Minibinder variants against a DUF393 domain-containing protein

The target is a DUF393 domain-containing protein from Pseudomonadota.

Target sequence: MASANTTSTPQKNCTVYFDGACPLCTKEIATYKTWQGAEQIEWVDASSCPEQELGVELDRSSALARMHVRDAEGNLIQGAAAFVELWAHLPAMAWLTPVLSNSFMIKILDVMYALFLRIRPLWRKA

Starting binder sequence: MSDKEFLKMMRKIVEYLAKESNEEILKKIIELLGKAKSVKEYTKDIIEEAKKMSGKDALVAMGFLFLFLWFYRKVKEFEKELN

This is the structural model for those sequences.
Amino acid sequence: MASANTTSTPQKNCTVYFDGACPLCTKEIATYKTWQGAEQIEWVDASSCPEQELGVELDRSSALARMHVRDAEGNLIQGAAAFVELWAHLPAMAWLTPVLSNSFMIKILDVMYALFLRIRPLWRKA
Amino acid sequence: MSDKEFLKMMRKIVEYLAKESNEEILKKIIELLGKAKSVKEYTKDIIEEAKKMSGKDALVAMGFLFLFLWFYRKVKEFEKELN
């Protein structure tokens, strides 16, 4: 066994930045947290976290405007692609990854997400 | 939003995006969205059709069904929160 003072604990598979002030978003994330694979994902509530936890190239207003995922290499992914990246790390959803890589399916998800984002501000004030 | 309104909205989205594609599976999806009278009926219809399809087309049909139901649930949960 290699010696390690600070264990070379594997980095999380990805980091998910979600809007904890959005009840629908929070409910969705809470469901994912109960699934296998979720323990390898870092979950950051962008509505309440210290600004430093957002990392490079991401500020709070952007993280609240849309969901972001940072992959293991540090690349920031947003929008529909962020959902695809998240689902790829959850075995219960990973079977969808090849389907969701289809350009038609990504466009569908993008349209659905855009519609959700247009109504979300009204809902947050309720 | 009624099931009929939701089905109509989803059909329009698929029709718009399918303009750039000649794939037969997209035409079938549009057809079934236009025929179904409820989300349950559409779900039953597309699953039955997927059993007759190639593996590639079946994956597209089931992937769309997943997104369709996922979005339907979001819409219903949003409506519930407005009350």
């Amino acid at each position: 066994m290699a010696s390690a003072n600070t264990t070379s604990t594997p980095q999380k598979n990805c980091t998910v930045y979600f809007d904890g002030a959005c009840p629908l978003c929070t409910k969705e994330i809470a469901t994912y947290k109960t699934w296998q694979g979720a323990e390898q994902i870092e979950w950051v509530d962008a509505s309440s976290c210290p600004e430093q936890e957002l990392g490079v190239e991401l500020d709070r207003s952007s993280a609240l405007a849309r969901m972001h995922v940072r992959d293991a290499e540090g690349n920031l992914i947003q929008g529909a692609a962020a959902f695809v990246e998240l689902w790829a790390h959850l075995p219960a959803m990973a079977w969808l990854t090849p389907v969701l890589s289809n350009s038609f399916m990504i466009k569908i998800l993008d349209v659905m997400y855009a519609l959700f984002l247009r109504i979300r501000p009204l809902w947050r004030k309720a | 939003m009624s099931d009929k309104e939701f089905l109509k909205m989803m059909r329009k989205i698929v029709e718009y995006l399918a303009k750039e594609s000649n794939e037969e599976i997209l035409k079938k999806i549009i057809e079934l969205l236009g025929k179904a009278k409820s989300v349950k009926e559409y779900t039953k219809d597309i699953i039955e059709e997927a059993k007759k399809m190639s593996g590639k087309d079946a994956l597209v049909a089931m992937g769309f069904l997943f997104l369709f139901l996922w979005f339907y649930r979001k819409v219903k949960e949003f409506e519930k929160e407005l009350n």

Every structure and outcome here is a computed prediction, and none comes from a measurement.

Trial 1. The binder is changed by I25Y, and what follows is enhanced predicted binding. Binder I25, in helix 2, has no consistent contact with the target, whereas Y25 hydrogen bonds to target N102. Binder V60 also comes to rest against target M105. The longer, hydroxyl-tipped side chain probably helps by reaching a polar partner that isoleucine cannot use. This variant becomes the parent, the best design so far and the basis for further mutations.

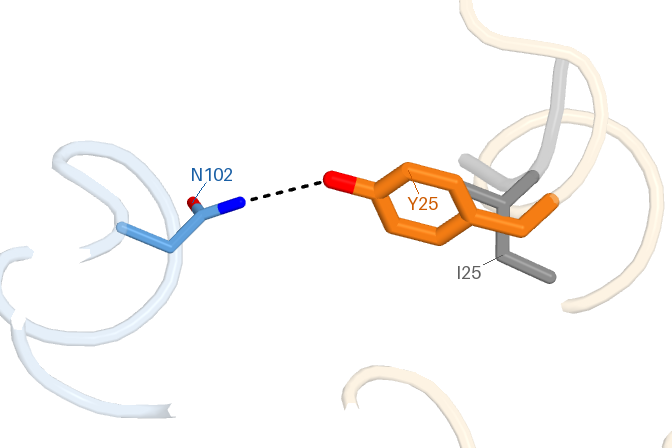
I25Y beside target N102, with the old side chain in gray, the new one in orange and the target residue in blue. Here and below, any dashes link polar atoms that lie close in one sampled model; the text follows the consensus of the predictions, so the two can differ.

Trial 2. With F66V, W70F and K74L, binding is expected to decrease sharply relative to the parent. In the parent's helix 4, F66 lies against target M93, W95 and L96, while W70 contacts target F83 and W87. Target E28 takes a hydrogen bond from binder W70 and a salt bridge from binder K74. The variant cannot be placed reliably, but its new side chains can form neither polar interaction, and valine offers less surface than phenylalanine. Any of these losses could matter. The parent stays.

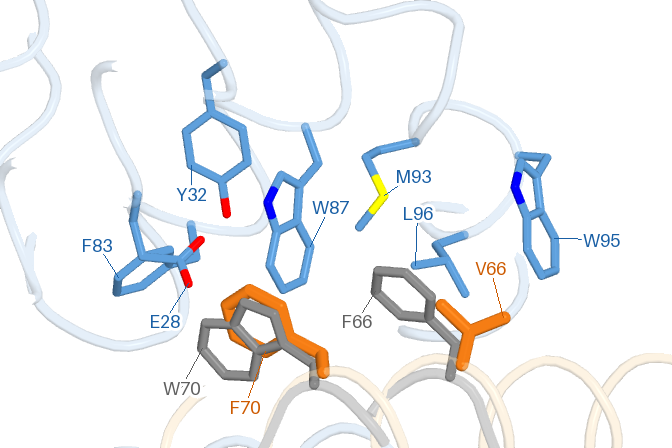
W70F and F66V near target E28, F83, W87, M93, W95 and L96.

Trial 3. The binder is modified through M10E and E77D, and its predicted affinity falls steeply. In the parent, M10 grazes target M112 and E77 rests on target L24. No dependable binding geometry emerges for the variant. Glutamate at 10 would bring charge near a nonpolar residue, and the shorter aspartate may not reach target L24, but the two effects cannot be separated. Neither mutation is kept.

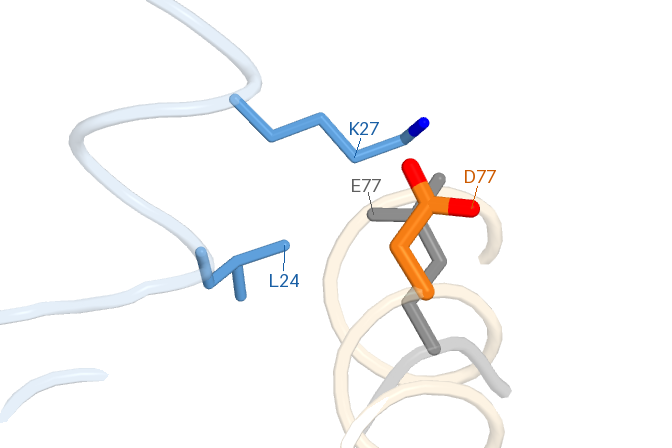
E77D near target L24 and K27.

Trial 4. Following L59F, F64D and F71R, the binder is predicted to bind far more weakly. All three parent residues make hydrophobic contacts: L59 with target W95 and V99, F64 with target M105 and I108, and F71 with target M112 and L115. The variant's placement is uncertain. Burying two charges against this nonpolar surface is a likely cost, although the bulkier F59 may contribute. The parent is retained.

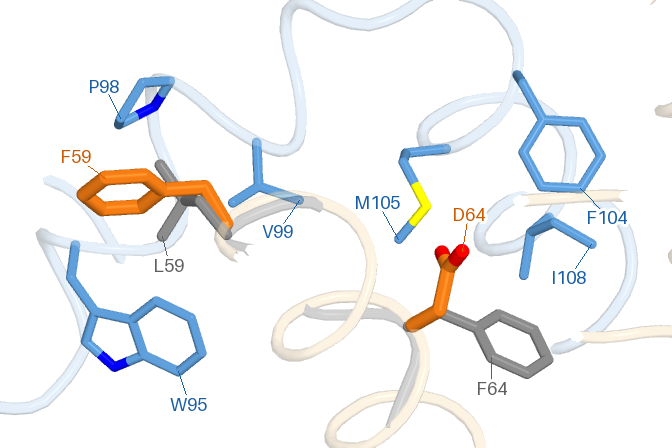
L59F and F64D laid onto the parent's pose, near target W95, V99, M105 and I108.

Trial 5. Against the parent, the V60I and G63W variant loses heavily on predicted affinity. Binder V60 contacts target M105, and binder G63 sits just within reach of target W95, L96, V99 and M105. The variant yields no trustworthy complex. Glycine plausibly lets helix 4 approach the target closely, leaving no room for tryptophan, though the effect of V60I is not isolated. Both are dropped.

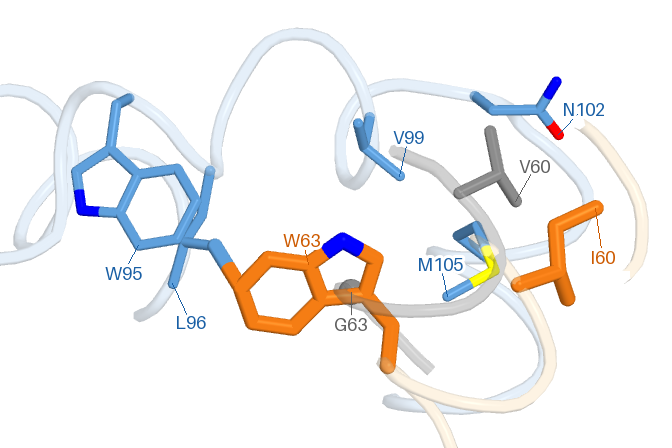
G63W and V60I among target W95, L96, V99 and M105.

Trial 6. Introduced together, L26R and F78K are a large setback for predicted binding. In the parent, L26 leans on target F104, and F78 meets target L24, I119 and W123. The variant's contacts cannot be assigned with confidence. Both mutations put positive charge where the partners are hydrophobic, which may explain the loss. The parent stands.

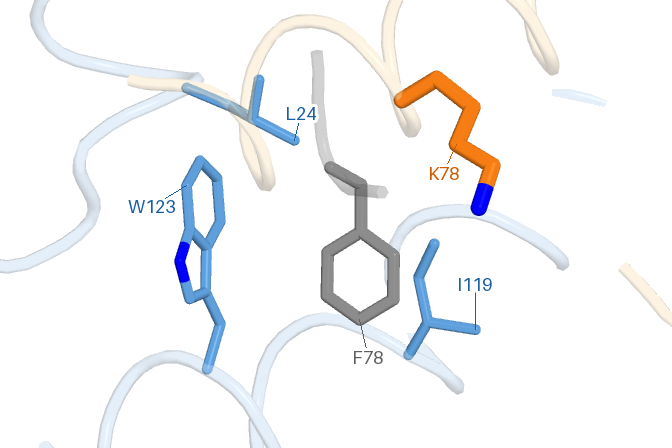
F78K laid onto the parent's pose, near target L24, I119 and W123.

Trial 7. The binder is changed by A18S, F78V and E81L, and what follows is enhanced predicted binding. Binder S18 settles against target F104, which A18 only brushes. Binder V78 keeps target W123 but gives up the contacts of F78 with target L24 and I119, while position 81 shifts from target W123 to L24. Leucine may cover some of the surface that the smaller valine vacates, but this trial cannot apportion the gain. All three mutations enter the parent.

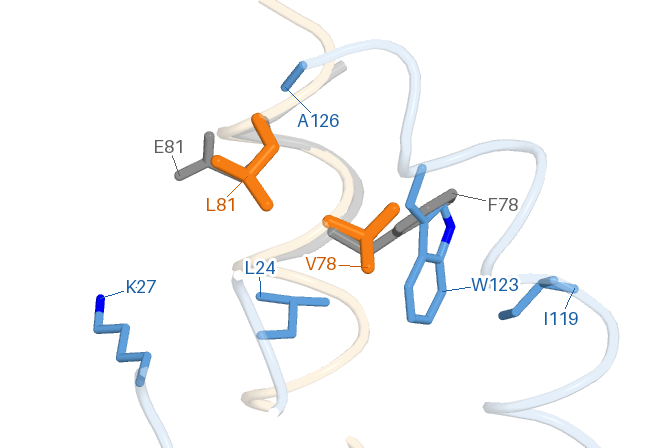
F78V and E81L near target L24, K27, I119 and W123.

Trial 8. With the reversion S18A, binding is expected to stay about level with the parent. Both serine and alanine contact target F104 here, so the hydroxyl appears to add little. This suggests that the gain in trial 7 comes mainly from position 78, position 81 or both. The parent keeps S18.

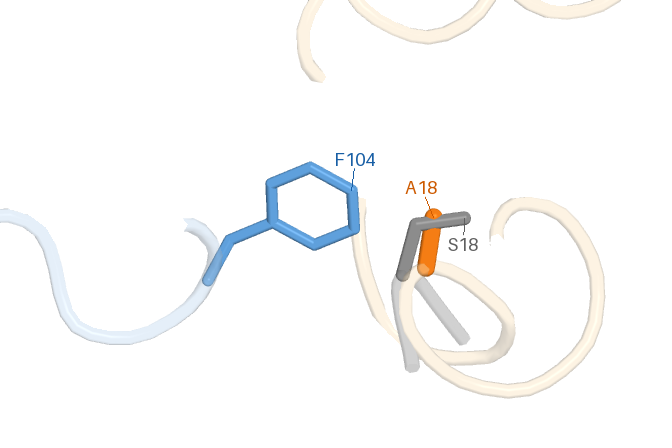
S18A beside target F104.

Trial 9. The binder is modified through M62I, L67D and L82I, and its computed affinity falls a long way. Binder L67 nestles against target W87, L109 and M112, of which D67 retains only M112. Position 62 trades a glancing contact with target W95 for one with L96, and position 82 stays on target L122. Elsewhere, binder V14 leaves target F104, binder Y25 loses its hydrogen bond, and binder V60 moves from target M105 to V99. New contacts from binder F66 to target W87 and L100 do not compensate. A carboxylate in a hydrophobic pocket is the likeliest cause. The parent is unchanged.

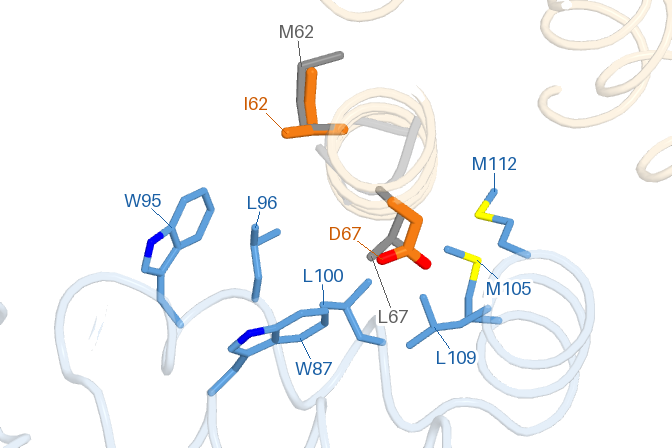
L67D and M62I near target W87, W95, L96, L109 and M112.

Trial 10. Following L17E, V78F and L81E, modelled binding is much weaker. Binder L17, in helix 1, spans target F104, K107, I108 and V111. E17 loses V111 and brings charge onto a largely nonpolar patch. Binder F78 reaches target I119 and L122 as well as W123, and position 81 moves from target L24 to W123. These two reversions undo mutations from trial 7, so they may share the cost with L17E. None is carried forward.

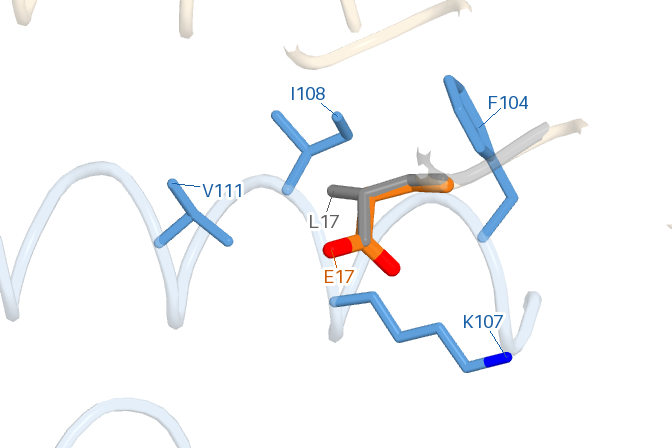
L17E near target F104, K107, I108 and V111.

Trial 11. Against the parent, the M9R, I13V and G63A variant loses by a wide margin on predicted affinity. In the parent, M9 has no lasting target contact, I13 touches target I108 and V111, and G63 skims target W95, L96 and V99. No reliable arrangement is found for the variant. Even a methyl group at 63 may crowd the interface, consistent with trial 5, but shortening I13 or adding charge at 9 could also matter. The parent stays.

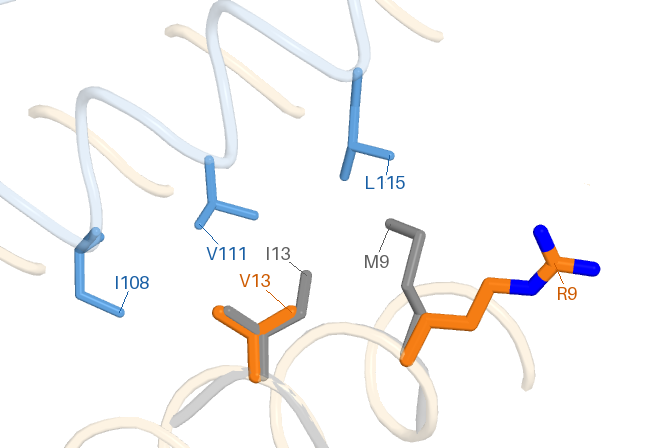
I13V and M9R laid onto the parent's pose, near target I108, V111 and L115.

Trial 12. Introduced alone, L81A is a roughly neutral change for predicted binding. Binder L81 contacts target L24, whereas A81 contacts target W123. A large side chain therefore seems unnecessary here, and the gain in trial 7 may owe more to removing glutamate or to V78 than to leucine itself. The parent keeps L81.

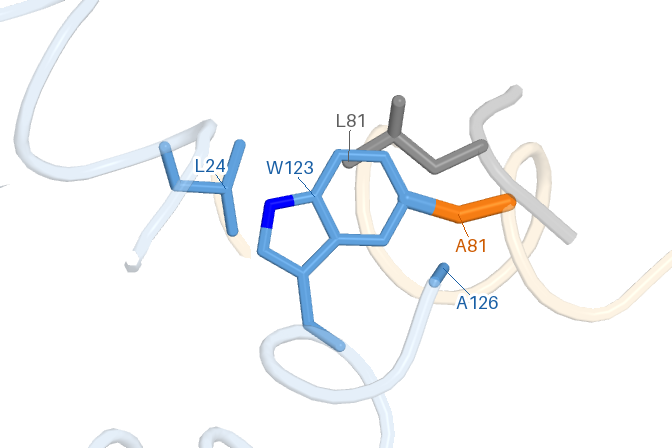
L81A near target L24, W123 and A126.

Trial 13. The binder is changed by L17P, L59R and L81E, and what follows is severe impairment of predicted binding. Binder P17 holds target F104 and K107 but loses I108 and V111, and proline may also distort helix 1. Binder R59 loses target W95 and only just reaches V99. Binder E81 exchanges target L24 for W123 and forms a salt bridge with target K27, which apparently cannot offset the lost hydrophobic packing. All three are discarded.

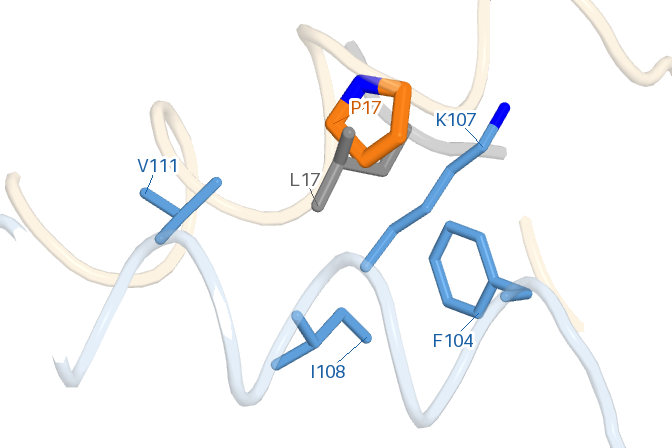
L17P near target F104, K107, I108 and V111.

Trial 14. With L59I, F64Y and L82I, binding is expected to decrease greatly relative to the parent. In the parent, L59 sits on target W95 and V99, F64 on target M105 and I108, and L82 on target L122. The variant has no credible docked position, so contacts do not explain why such conservative mutations cost so much. A buried hydroxyl at 64 or poorly fitting beta-branched residues in helix 4 are possibilities. The parent is retained.

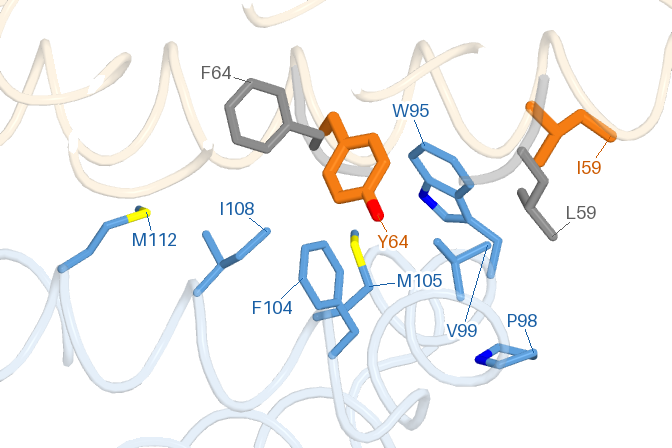
F64Y and L59I near target W95, V99, M105 and I108.

Trial 15. The binder is modified through L26Q and V60N, and its predicted affinity rises. Binder Q26 keeps the contact with target F104, and N60 keeps that with target M105. The additions lie elsewhere: binder Y25 now lies against target F104 and M105, and binder F66 reaches target W87. The neutral amides may let other side chains settle more closely, though neither mutation can be credited alone. Both join the parent.

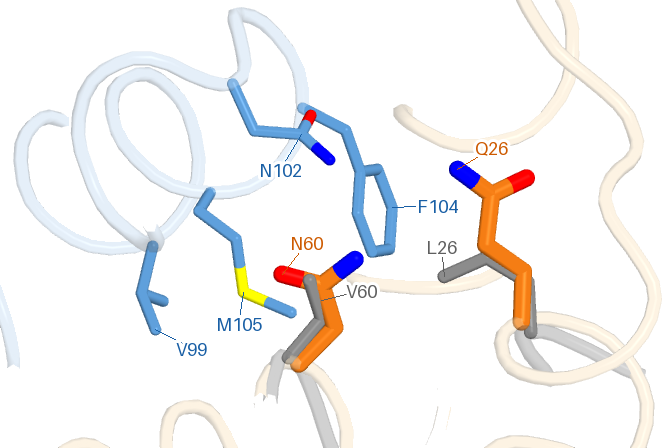
V60N and L26Q near target V99, N102, F104 and M105.

Trial 16. Following Q26S, L67Y and E77P, the binder is predicted to bind far more weakly. Binder S26 still touches target F104. Binder Y67 keeps target W87, L109 and M112 and adds V99, L100 and M105, while binder P77 stays on target L24 but loses the salt bridge to K27. Binder S21 and F71 gain target F104 and F116, respectively, and binder V14 loses target F104. Despite the added contacts, tyrosine may overfill the pocket, and proline may disrupt helix 4. The parent stands.

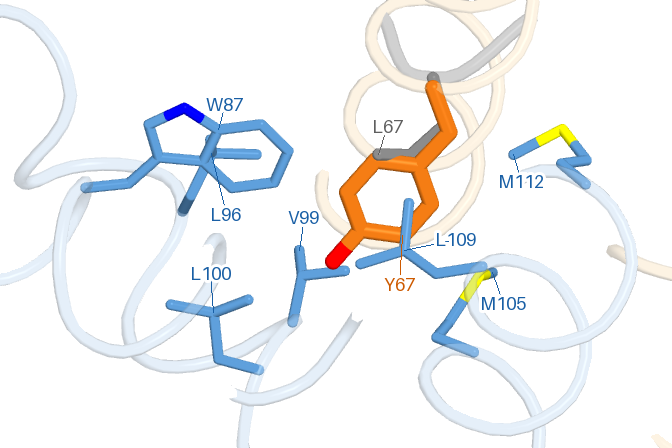
L67Y among target W87, V99, L100, M105, L109 and M112.

The best design overall is the trial 15 variant, which carries A18S, I25Y, L26Q, V60N, F78V and E81L. Its interface is modelled with confidence, and it is predicted to bind far better than the start.

Final binder sequence: MSDKEFLKMMRKIVEYLSKESNEEYQKKIIELLGKAKSVKEYTKDIIEEAKKMSGKDALNAMGFLFLFLWFYRKVKEVEKLLN

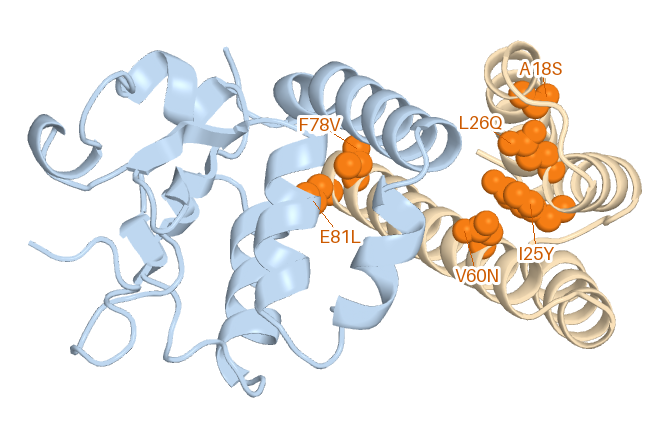
The final complex, with the target in pale blue, the binder in pale orange and side chains that differ from the start as orange spheres.

The predictions favor a binder that presents a broad hydrophobic face to this target. Binder helix 4 carries most of it, with aliphatic L59 and L67 and aromatic F64, F66, W70 and F71 covering the surface around target W87, W95, V99, M105 and M112. Nonpolar M10, I13, V14 and L17 in binder helix 1 extend that face along target F104 to M112. Polar groups are favored where they have partners: binder Y25 with target N102, binder W70 and K74 with target E28, binder E77 with target K27, and binder E20 with target K107. Neutral amides suit binder positions 26 and 60 as a pair, and near target W123, valine at 78 with leucine or alanine at 81 suffices.

The cautions are inferences from combined mutations. The predictions favor keeping binder G63, avoiding charge on the hydrophobic face (10, 17, 26, 59, 64, 67, 71 and 78), keeping proline out of the contacting helices, and being wary of tyrosine at 64 or 67.